The target is a DUF7716 domain-containing protein from Bacillota: METEKYVRTPISLEQLFKLDTDMLDEHDLYAKKDIVKFDINTLVYLDDLIDVDDDTDDEIYPSFALNLNLQWLFSGQVISDIIVNTQHQLTNPTVNDYIKNFIYYHKHDCFITF

The starting binder is an antibody Fv: VH: QVQLQESGAEVMKPGASVKISCKATGYTFDSPITEWVKQRPGHGLEWIGEIDADLGFTYYNEKFKGKATFTADTSSNTAYMQLSSLTSEDSAVYYCARRDEANQYWGQGTTLTVSS VL: DIELTQSPATLSVTPGDSVSLSCRASQSILMYLHWYQQKSHESPRLLIKYATKRMSGIPSRFSGSGSGTDFTLSINSVETEDFGMYFCQQKYTLPKTFGGGTKLEIK

The predicted pose of the binder on its target:
């Protein structure tokens, strides 16, 4: 699936892991602040890279993410790295395996060991 | 600005236990996780593990299982590490650390001296 | 556990010199390597995250490079405030591990 088609639209975690990985590092991943638990149906957003004011260290959210009051999660590169990391550990991993690693990374700032 | 304040230095005897605290103040954190790090001269930095104060999950480096125990008090925004059965090898500076999406914050360090 | 090997252990330089500090991982950690500075009697300070991303407020004379297993911290034109310990850390798999450190000292 073509990643650029889904930028600034709500996508499920299942759909996220089916996107082309080529352009993921061009974007950051965002979600609504009230998410308690991530699962296969959780909606996330790709938007522009978060910026930092050089003088104040303030984060500068892209306008779409700011207008929806989203929180930054991490770089889109992390999604590609989850896929690679999971494939290195498991034979024929499923989307659920990728989502398990996603949840772990979000919580622990580190990839899961299967 | 986020600040992590650790409890003061401790001098303990072998076999005792000690509890080190780490209180966070300042702006709201993105993550409820506190990490703990040990530093001895000649041994560098060692990651002890982490606690998620909201969910109560703990993760220990295997090297420190049975040595370190993490707890947290969300009402006071304070994390704790207890070290048990102290030996001279536990003499070190202990740091707590927390992060948000932009930065990582460290406590000032707690010096533990274990001597007979 | 992923071992990180830092070299050299000590680097003696004169202010104005340019230097490179090495960190080598025992297996690929992709870009999940971070660099810290620790001055005497201070807590560690994060300099570079994800191998190459300089933290806000860190002078541009600091830069990181590398991926996979071989990583470098470069300091262009060392200043007197730069002397101290430098550690690398991986956040690829648990336990998170640090390198043994490189001491940057005045010649």
């Amino acid at each position: 699936m073509e990643t650029e088609k889904y930028v600034r639209t709500p996508i499920s975690l299942e759909q996220l892991f089916k996107l082309d990985t080529d352009m993921l590092d061009e974007h950051d991943l965002y979600a609504k602040k009230d998410i308690v638990k991530f699962d296969i149906n959780t909606l996330v957003y790709l938007d522009d890279l978060i910026d930092v004011d050089d003088d104040t260290d303030d984060e500068i959210y892209p306008s779409f993410a700011l207008n929806l009051n989203l929180q930054w999660l991490f770089s889109g590169q992390v999604i590609s790295d989850i896929i690679v990391n999971t494939q290195h550990q498991l034979t024929n991993p499923t989307v659920n395996d990728y989502i398990k690693n996603f949840i772990y990374y979000h919580k622990h700032d580190c990839f899961i060991t299967f | 600005q986020v600040q992590l304040q650790e409890s003061g230095a401790e001098v303990m005897k072998p076999g005792a236990s000690v509890k080190i605290s780490c209180k966070a103040t300042g702006y709201t954190f993105d993550s409820p996780i506190t990490e703990w790090v040990k530093q001895r001269p000649g041994h560098g930095l060692e990651w002890i593990g982490e606690i998620d104060a909201d969910l109560g999950f703990t993760y220990y480096n295997e090297k420190f299982k049975g040595k370190a125990t993490f707890t947290a008090d969300t009402s006071s925004n304070t994390a704790y590490m207890q070290l048990s059965s102290l030996t001279s090898e536990d003499s070190a500076v202990y740091y707590c650390a927390r992060r948000d999406e932009a930065n990582q914050y460290w406590g000032q360090g707690t010096t533990l001296t274990v001597s007979s | 556990d992923i071992e990180l090997t830092q070299s050299p252990a000590t680097l003696s330089v004169t202010p104005g010199d340019s230097v490179s500090l090495s960190c080598r991982a025992s297996q690929s950690i992709l870009m999940y390597l971070h660099w810290y500075q620790q001055k005497s009697h201070e807590s560690p300070r994060l300099l570079i995250k994800y191998a190459t991303k300089r933290m806000s407020g860190i002078p541009s004379r600091f830069s990181g490079s590398g991926s996979g297993t071989d990583f470098t911290l470069s300091i262009n034109s060392v200043e007197t405030e730069d002397f101290g310990m430098y550690f690398c850390q991986q956040k690829y798999t648990l336990p998170k591990t640090f390198g043994g450190g490189t001491k940057l000292e005045i010649k």

Binder residues are marked HC (heavy chain) or LC (light chain) and numbered sequentially along each chain; unmarked residues belong to the target. Every structure and binding outcome here is a computed prediction, not a measurement.

The site centres on the stretch from Tyr104 to Phe111, which mixes aromatic rings with the charges of Lys107 and Asp109. It also takes in a helix bearing Asp81 and Asn85, a strand bearing Trp72, and an acidic loop from Ile50 to Glu59.

Trial 1 makes HC p.Ser31Phe, LC p.Thr93Ile and LC p.Leu94Lys, for a large predicted gain over the start. HC Phe31 reaches His106, where serine had no steady partner. LC Lys94 keeps leucine's contact with Cys110 and adds packing and hydrogen bonds with Tyr104 and His108, as suits a long side chain with a polar tip. LC Ile93 remains peripheral. This design becomes the parent sequence, the running best on which edits are made and judged.

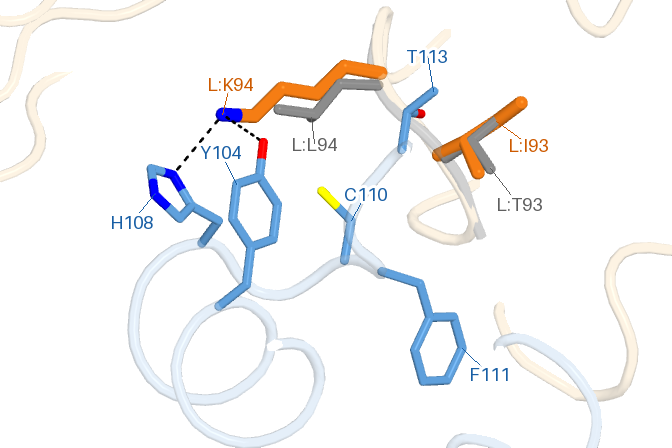
LC p.Leu94Lys and p.Thr93Ile near Tyr104, His108 and Cys110, with old side chains gray, new ones orange and target residues blue. The close-ups each come from a single predicted structure, whose polar contacts are dashed; the text counts only contacts that most of the models share.

Trial 2, LC p.Met31Ser, p.Arg54Asn and p.Ser56Arg, is predicted to weaken binding greatly. LC Met31's packing against Gln77 and LC Arg54's salt bridge to Asp54 disappear. LC Arg56 takes over Asp54, but the binder shifts and loses heavy-chain contacts with His106 and Lys107. The parent sequence stands.

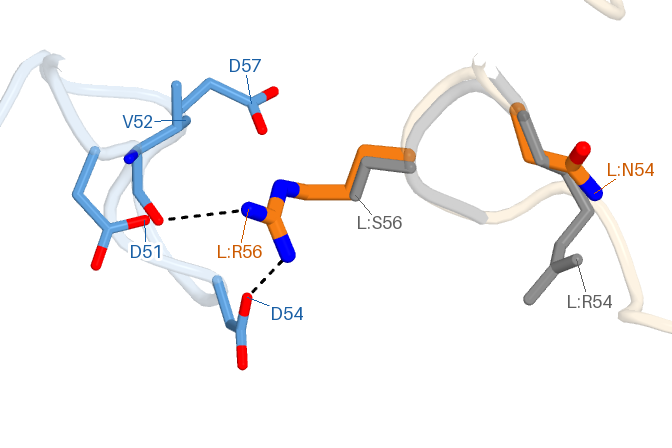
LC p.Ser56Arg and p.Arg54Asn near Val52, Asp54 and Asp57, with the old binder laid onto the new pose.

Trial 3 combines HC p.Leu55Ile, LC p.Lys91Leu and LC p.Tyr92Phe, giving a large predicted loss. Leucine cannot replace LC Lys91's salt bridge to Asp109, a plausible cost. LC Phe92 still lies against Phe111, but their backbone hydrogen bond goes as the pose moves. HC Ile55, like leucine, only grazes Lys107.

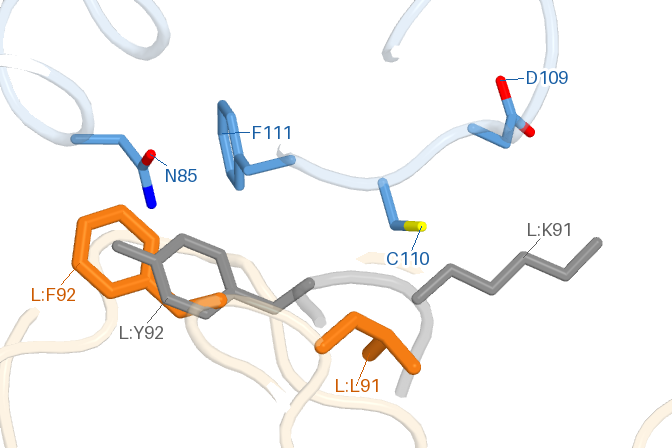
LC p.Tyr92Phe and p.Lys91Leu beside Asn85, Asp109 and Phe111.

In trial 4, HC p.Asp52Leu and LC p.Tyr32Leu bring a large predicted loss. The edits remove the carboxylate that paired with Lys107 and the tyrosine that hydrogen-bonded to Asp81 while touching Val78, Tyr105 and Phe111. The variant cannot be placed reliably, so its own contacts are unknown.

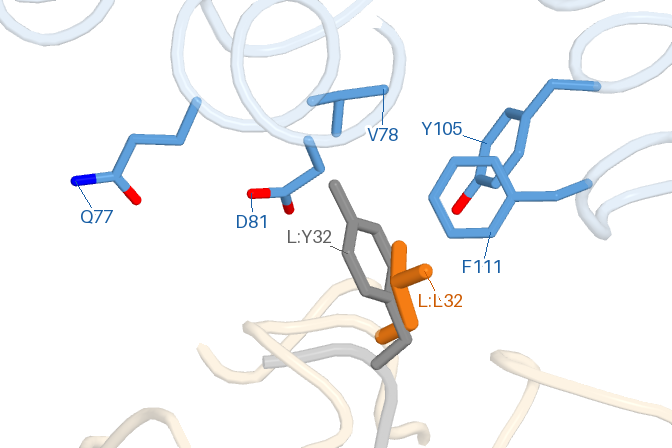
LC p.Tyr32Leu with Asp81, Tyr105 and Phe111.

Trial 5, HC p.Glu50Thr with LC p.Ile93Val, is predicted to weaken binding. The shorter HC Thr50 loses glutamate's hydrogen bond to His108, while LC Val93 brushes Cys110 and Phe111 just as isoleucine did. The heavy-chain edit therefore seems the likelier cause.

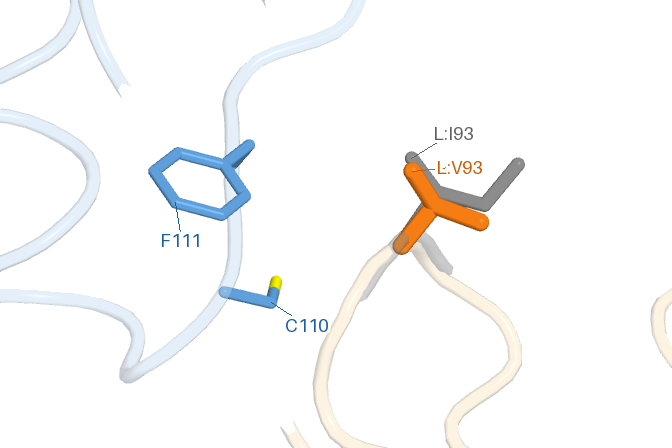
LC p.Ile93Val beside Cys110 and Phe111.

Trial 6 makes HC p.Asp52Gln and LC p.Tyr32Phe, and the predicted loss is large. Glutamine is polar but offers Lys107 no charge, and phenylalanine keeps the ring but offers Asp81 no hydroxyl. No dependable pose emerges to show which matters more.

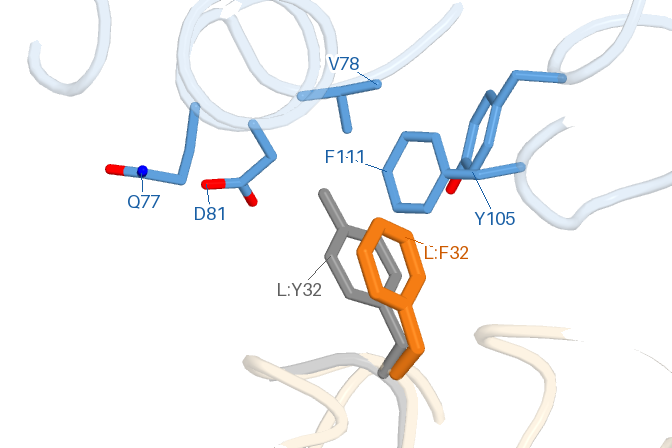
LC p.Tyr32Phe near Asp81, Tyr105 and Phe111, with the variant laid onto the earlier design's pose.

Trial 7, HC p.Glu101Asn and p.Ala102Phe, is predicted to strengthen binding. Where alanine hardly reached Glu59, HC Phe102 rests against Ile50, Glu59 and Trp72. HC Asn101 trades glutamate's contacts with Gln71 and His106 for packing on Trp72. Covering hydrophobic surface and removing a negative charge near the acidic loop may both help. Both edits join the parent sequence.

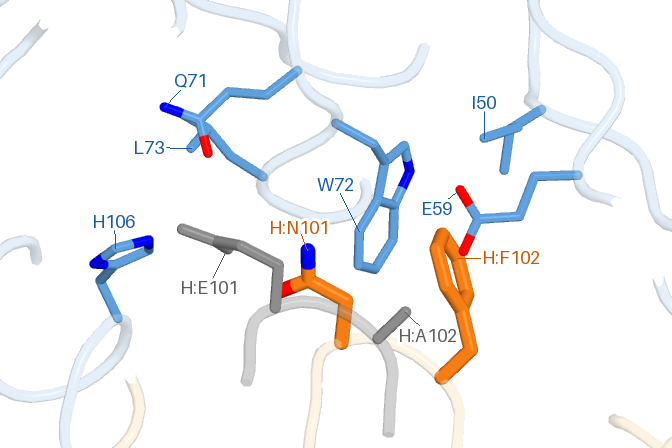
HC p.Glu101Asn and p.Ala102Phe among Ile50, Glu59, Gln71 and Trp72.

Trial 8 introduces HC p.Phe57Tyr, LC p.Lys94Leu and LC p.Lys96Ser, leaving predicted binding about level. Each position loses its contact with His108, although LC Leu94 still packs against Tyr104 and Cys110. New contacts elsewhere may compensate: HC Phe31 meets His106 and Lys107, and HC Glu50 hydrogen-bonds to Tyr104. The edits are not kept.

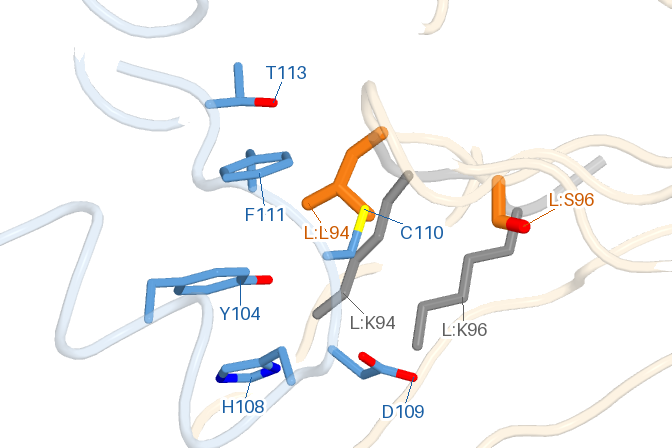
LC p.Lys94Leu and p.Lys96Ser around Tyr104, His108 and Cys110.

In trial 9, HC p.Glu50Asn and LC p.Leu30Tyr are predicted to weaken binding sharply. HC Glu50 hydrogen-bonded to His108, and LC Leu30 lay against Asp81. Asparagine may be too short or tyrosine too bulky, but the new pose is too uncertain to tell.

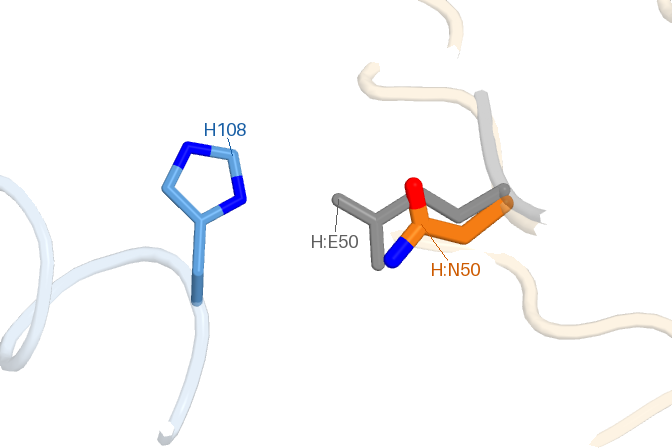
HC p.Glu50Asn near His108, with the variant laid onto the earlier design's pose.

Trial 10 makes HC p.Ile33Leu, HC p.Asp52Lys and LC p.Leu30Asn, at a predicted loss. HC Lys52 replaces the salt-bridge partner of Lys107 with a like charge and scarcely contacts it. HC Leu33 also lets go of Lys107 while keeping His108. A new hydrogen bond from LC Asn30 to Asp81 apparently does not make up the difference.

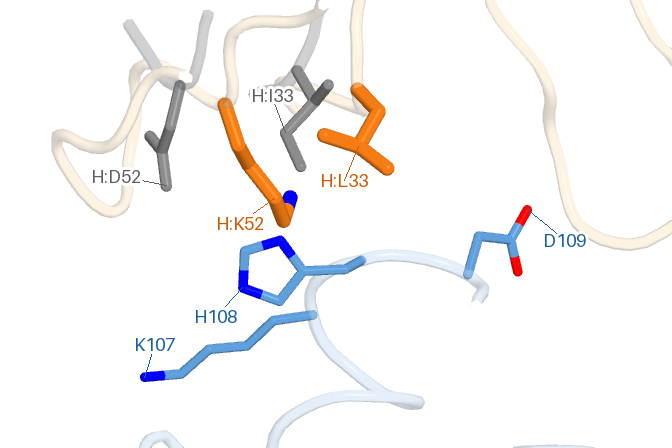
HC p.Ile33Leu and p.Asp52Lys beside Lys107 and His108.

Trial 11, HC p.Arg99Leu with LC p.Lys91Asn and p.Tyr92Trp, yields a large predicted loss. HC Arg99 and LC Lys91 both formed salt bridges with Asp109, and removing their charges probably leaves it poorly matched. Tryptophan also adds bulk where LC Tyr92 met Asn85 and Phe111. There is no trustworthy pose to test either explanation.

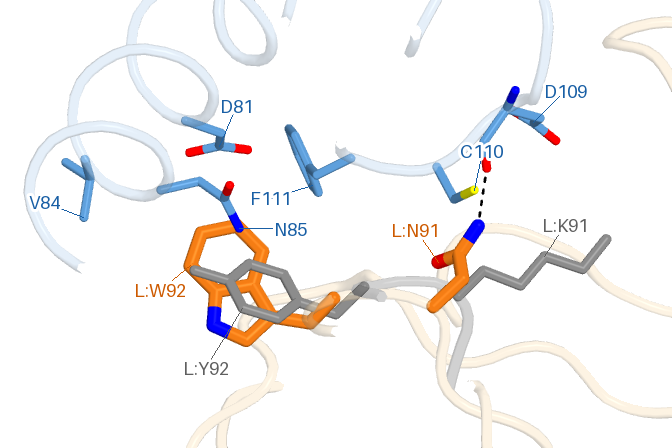
LC p.Tyr92Trp and p.Lys91Asn near Asn85, Asp109 and Phe111.

Trial 12 pairs LC p.Tyr92His with p.Lys94Trp and is predicted to weaken binding greatly. LC His92 keeps the packing on Phe111 but not the hydrogen bonds to its backbone and to Asn85. LC Trp94 loses lysine's bonds to Tyr104 and His108 and only skims Cys110. The binder shifts, perhaps because the broad indole fits poorly where a flexible chain sat.

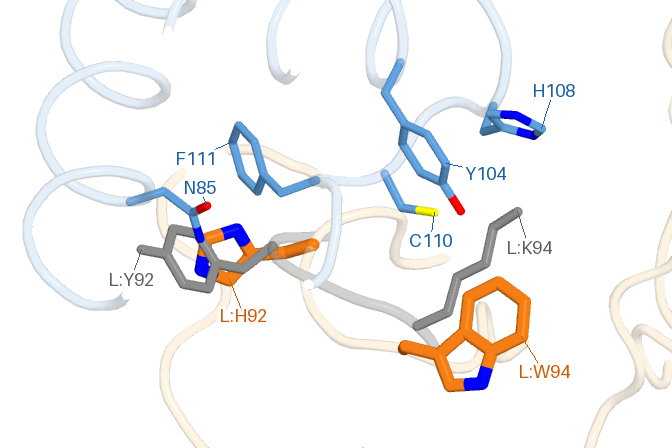
LC p.Tyr92His and p.Lys94Trp with Asn85, Tyr104, His108 and Phe111.

In trial 13, HC p.Asp52Phe, HC p.Phe102Leu and LC p.Tyr50Asp produce a large predicted loss. Lys107 loses its acidic partner, the ring against Ile50 and Trp72 goes, and an acid replaces the tyrosine that hydrogen-bonded to Tyr105 and Asp109. Any of these could hurt, and the variant's placement is unresolved.

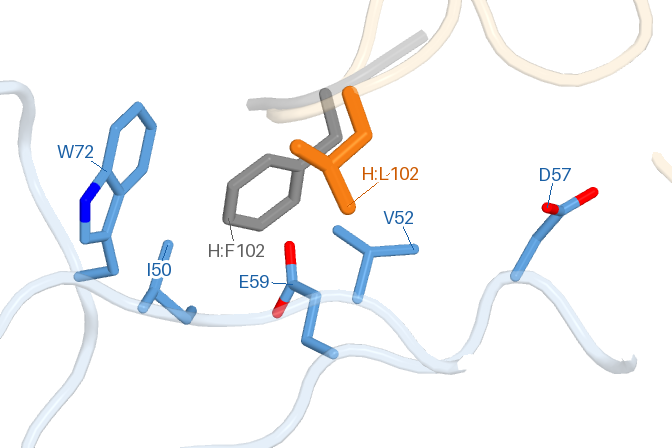
HC p.Phe102Leu near Ile50, Glu59 and Trp72.

Trial 14, HC p.Ile33Met, HC p.Leu55Asp and LC p.Tyr32Ile, gives a predicted gain. HC Asp55 forms a salt bridge with Lys107, which leucine only grazed, and HC Met33 preserves the packing on Lys107 and His108. LC Ile32 keeps Phe111 but gives up Asp81 and Tyr105, while HC Glu50 and LC Tyr50 lose their hydrogen bonds to the target. The added charge pair may outweigh these losses, though no edit is tested alone. All three enter the parent sequence.

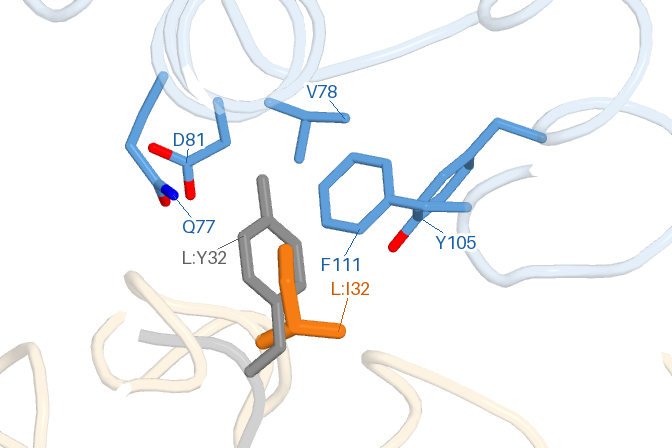
LC p.Tyr32Ile beside Asp81, Tyr105 and Phe111.

Trial 15 makes LC p.Leu30Phe and p.Ile32Phe, which are predicted to weaken binding. LC Phe32 adds packing on Val78, Asp81 and Tyr105, but LC Phe30 retains only Val84, losing Asp81 and Phe111. Between them, LC Met31 also parts from Asp81, suggesting that the rings crowd this loop.

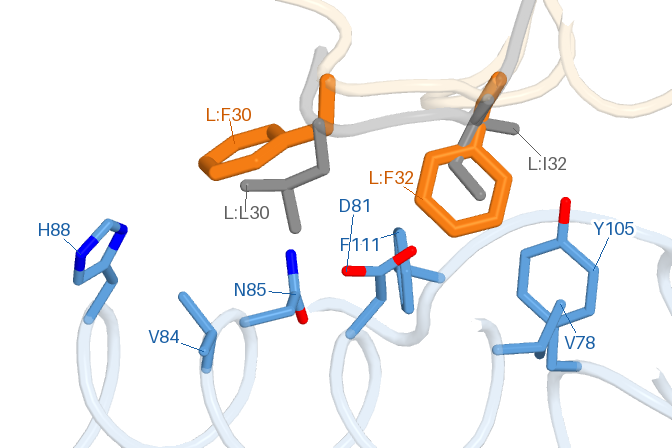
LC p.Leu30Phe and p.Ile32Phe among Val78, Asp81, Val84 and Phe111.

With trial 16, HC p.Arg99Lys, LC p.Lys53Arg and LC p.Ile93Tyr, predicted binding is essentially unchanged. HC Lys99 still touches Asp109 but lacks arginine's salt bridge and its hydrogen bonds to the backbone of His106 and Lys107. LC Arg53 preserves a salt bridge to Asp28. LC Tyr93 gains packing on Phe111 and bonds to Asn85 and Gln89, possibly offsetting the heavy-chain losses. The parent sequence stays.

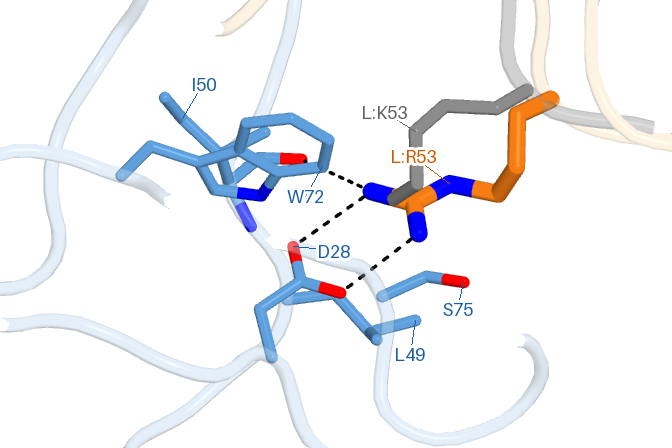
LC p.Lys53Arg near Asp28, Ile50 and Trp72.

The best design overall comes from trial 14 and shows a large predicted gain over the start: VH: QVQLQESGAEVMKPGASVKISCKATGYTFDFPMTEWVKQRPGHGLEWIGEIDADDGFTYYNEKFKGKATFTADTSSNTAYMQLSSLTSEDSAVYYCARRDNFNQYWGQGTTLTVSS VL: DIELTQSPATLSVTPGDSVSLSCRASQSILMILHWYQQKSHESPRLLIKYATKRMSGIPSRFSGSGSGTDFTLSINSVETEDFGMYFCQQKYIKPKTFGGGTKLEIK

It carries HC p.Ser31Phe, p.Ile33Met, p.Leu55Asp, p.Glu101Asn and p.Ala102Phe, together with LC p.Tyr32Ile, p.Thr93Ile and p.Leu94Lys.

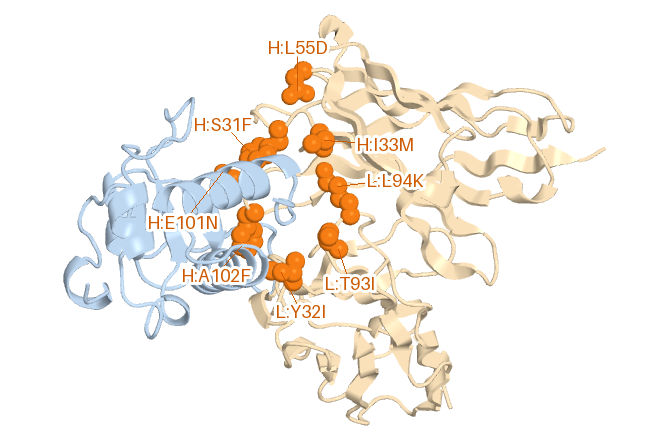
The whole final complex, target pale blue and binder pale orange, with side chains that differ from the start as orange spheres.

Because the edits come in groups, preferences at single positions are inferences. The predictions favor matched charges at the centre of the site: acidic HC Asp52 and HC Asp55 for Lys107, and basic HC Arg99 and LC Lys91 for Asp109. Around these they favor rings, with HC Phe31 on His106, HC Phe102 on Ile50 and Trp72, and LC Tyr92 on Asn85 and Phe111. Neutral HC Asn101 suits the neighbourhood of the acidic loop, aliphatic LC Leu30 and LC Ile32 suit Phe111, and LC Lys94 reaches Tyr104 and His108, although leucine appears tolerable there.

Changes to avoid, judging by the predicted losses they accompany, are removing the charge of HC Asp52, LC Arg54 or LC Lys91, shortening HC Glu50, replacing LC Tyr92, and putting bulky rings at LC positions 30 or 94.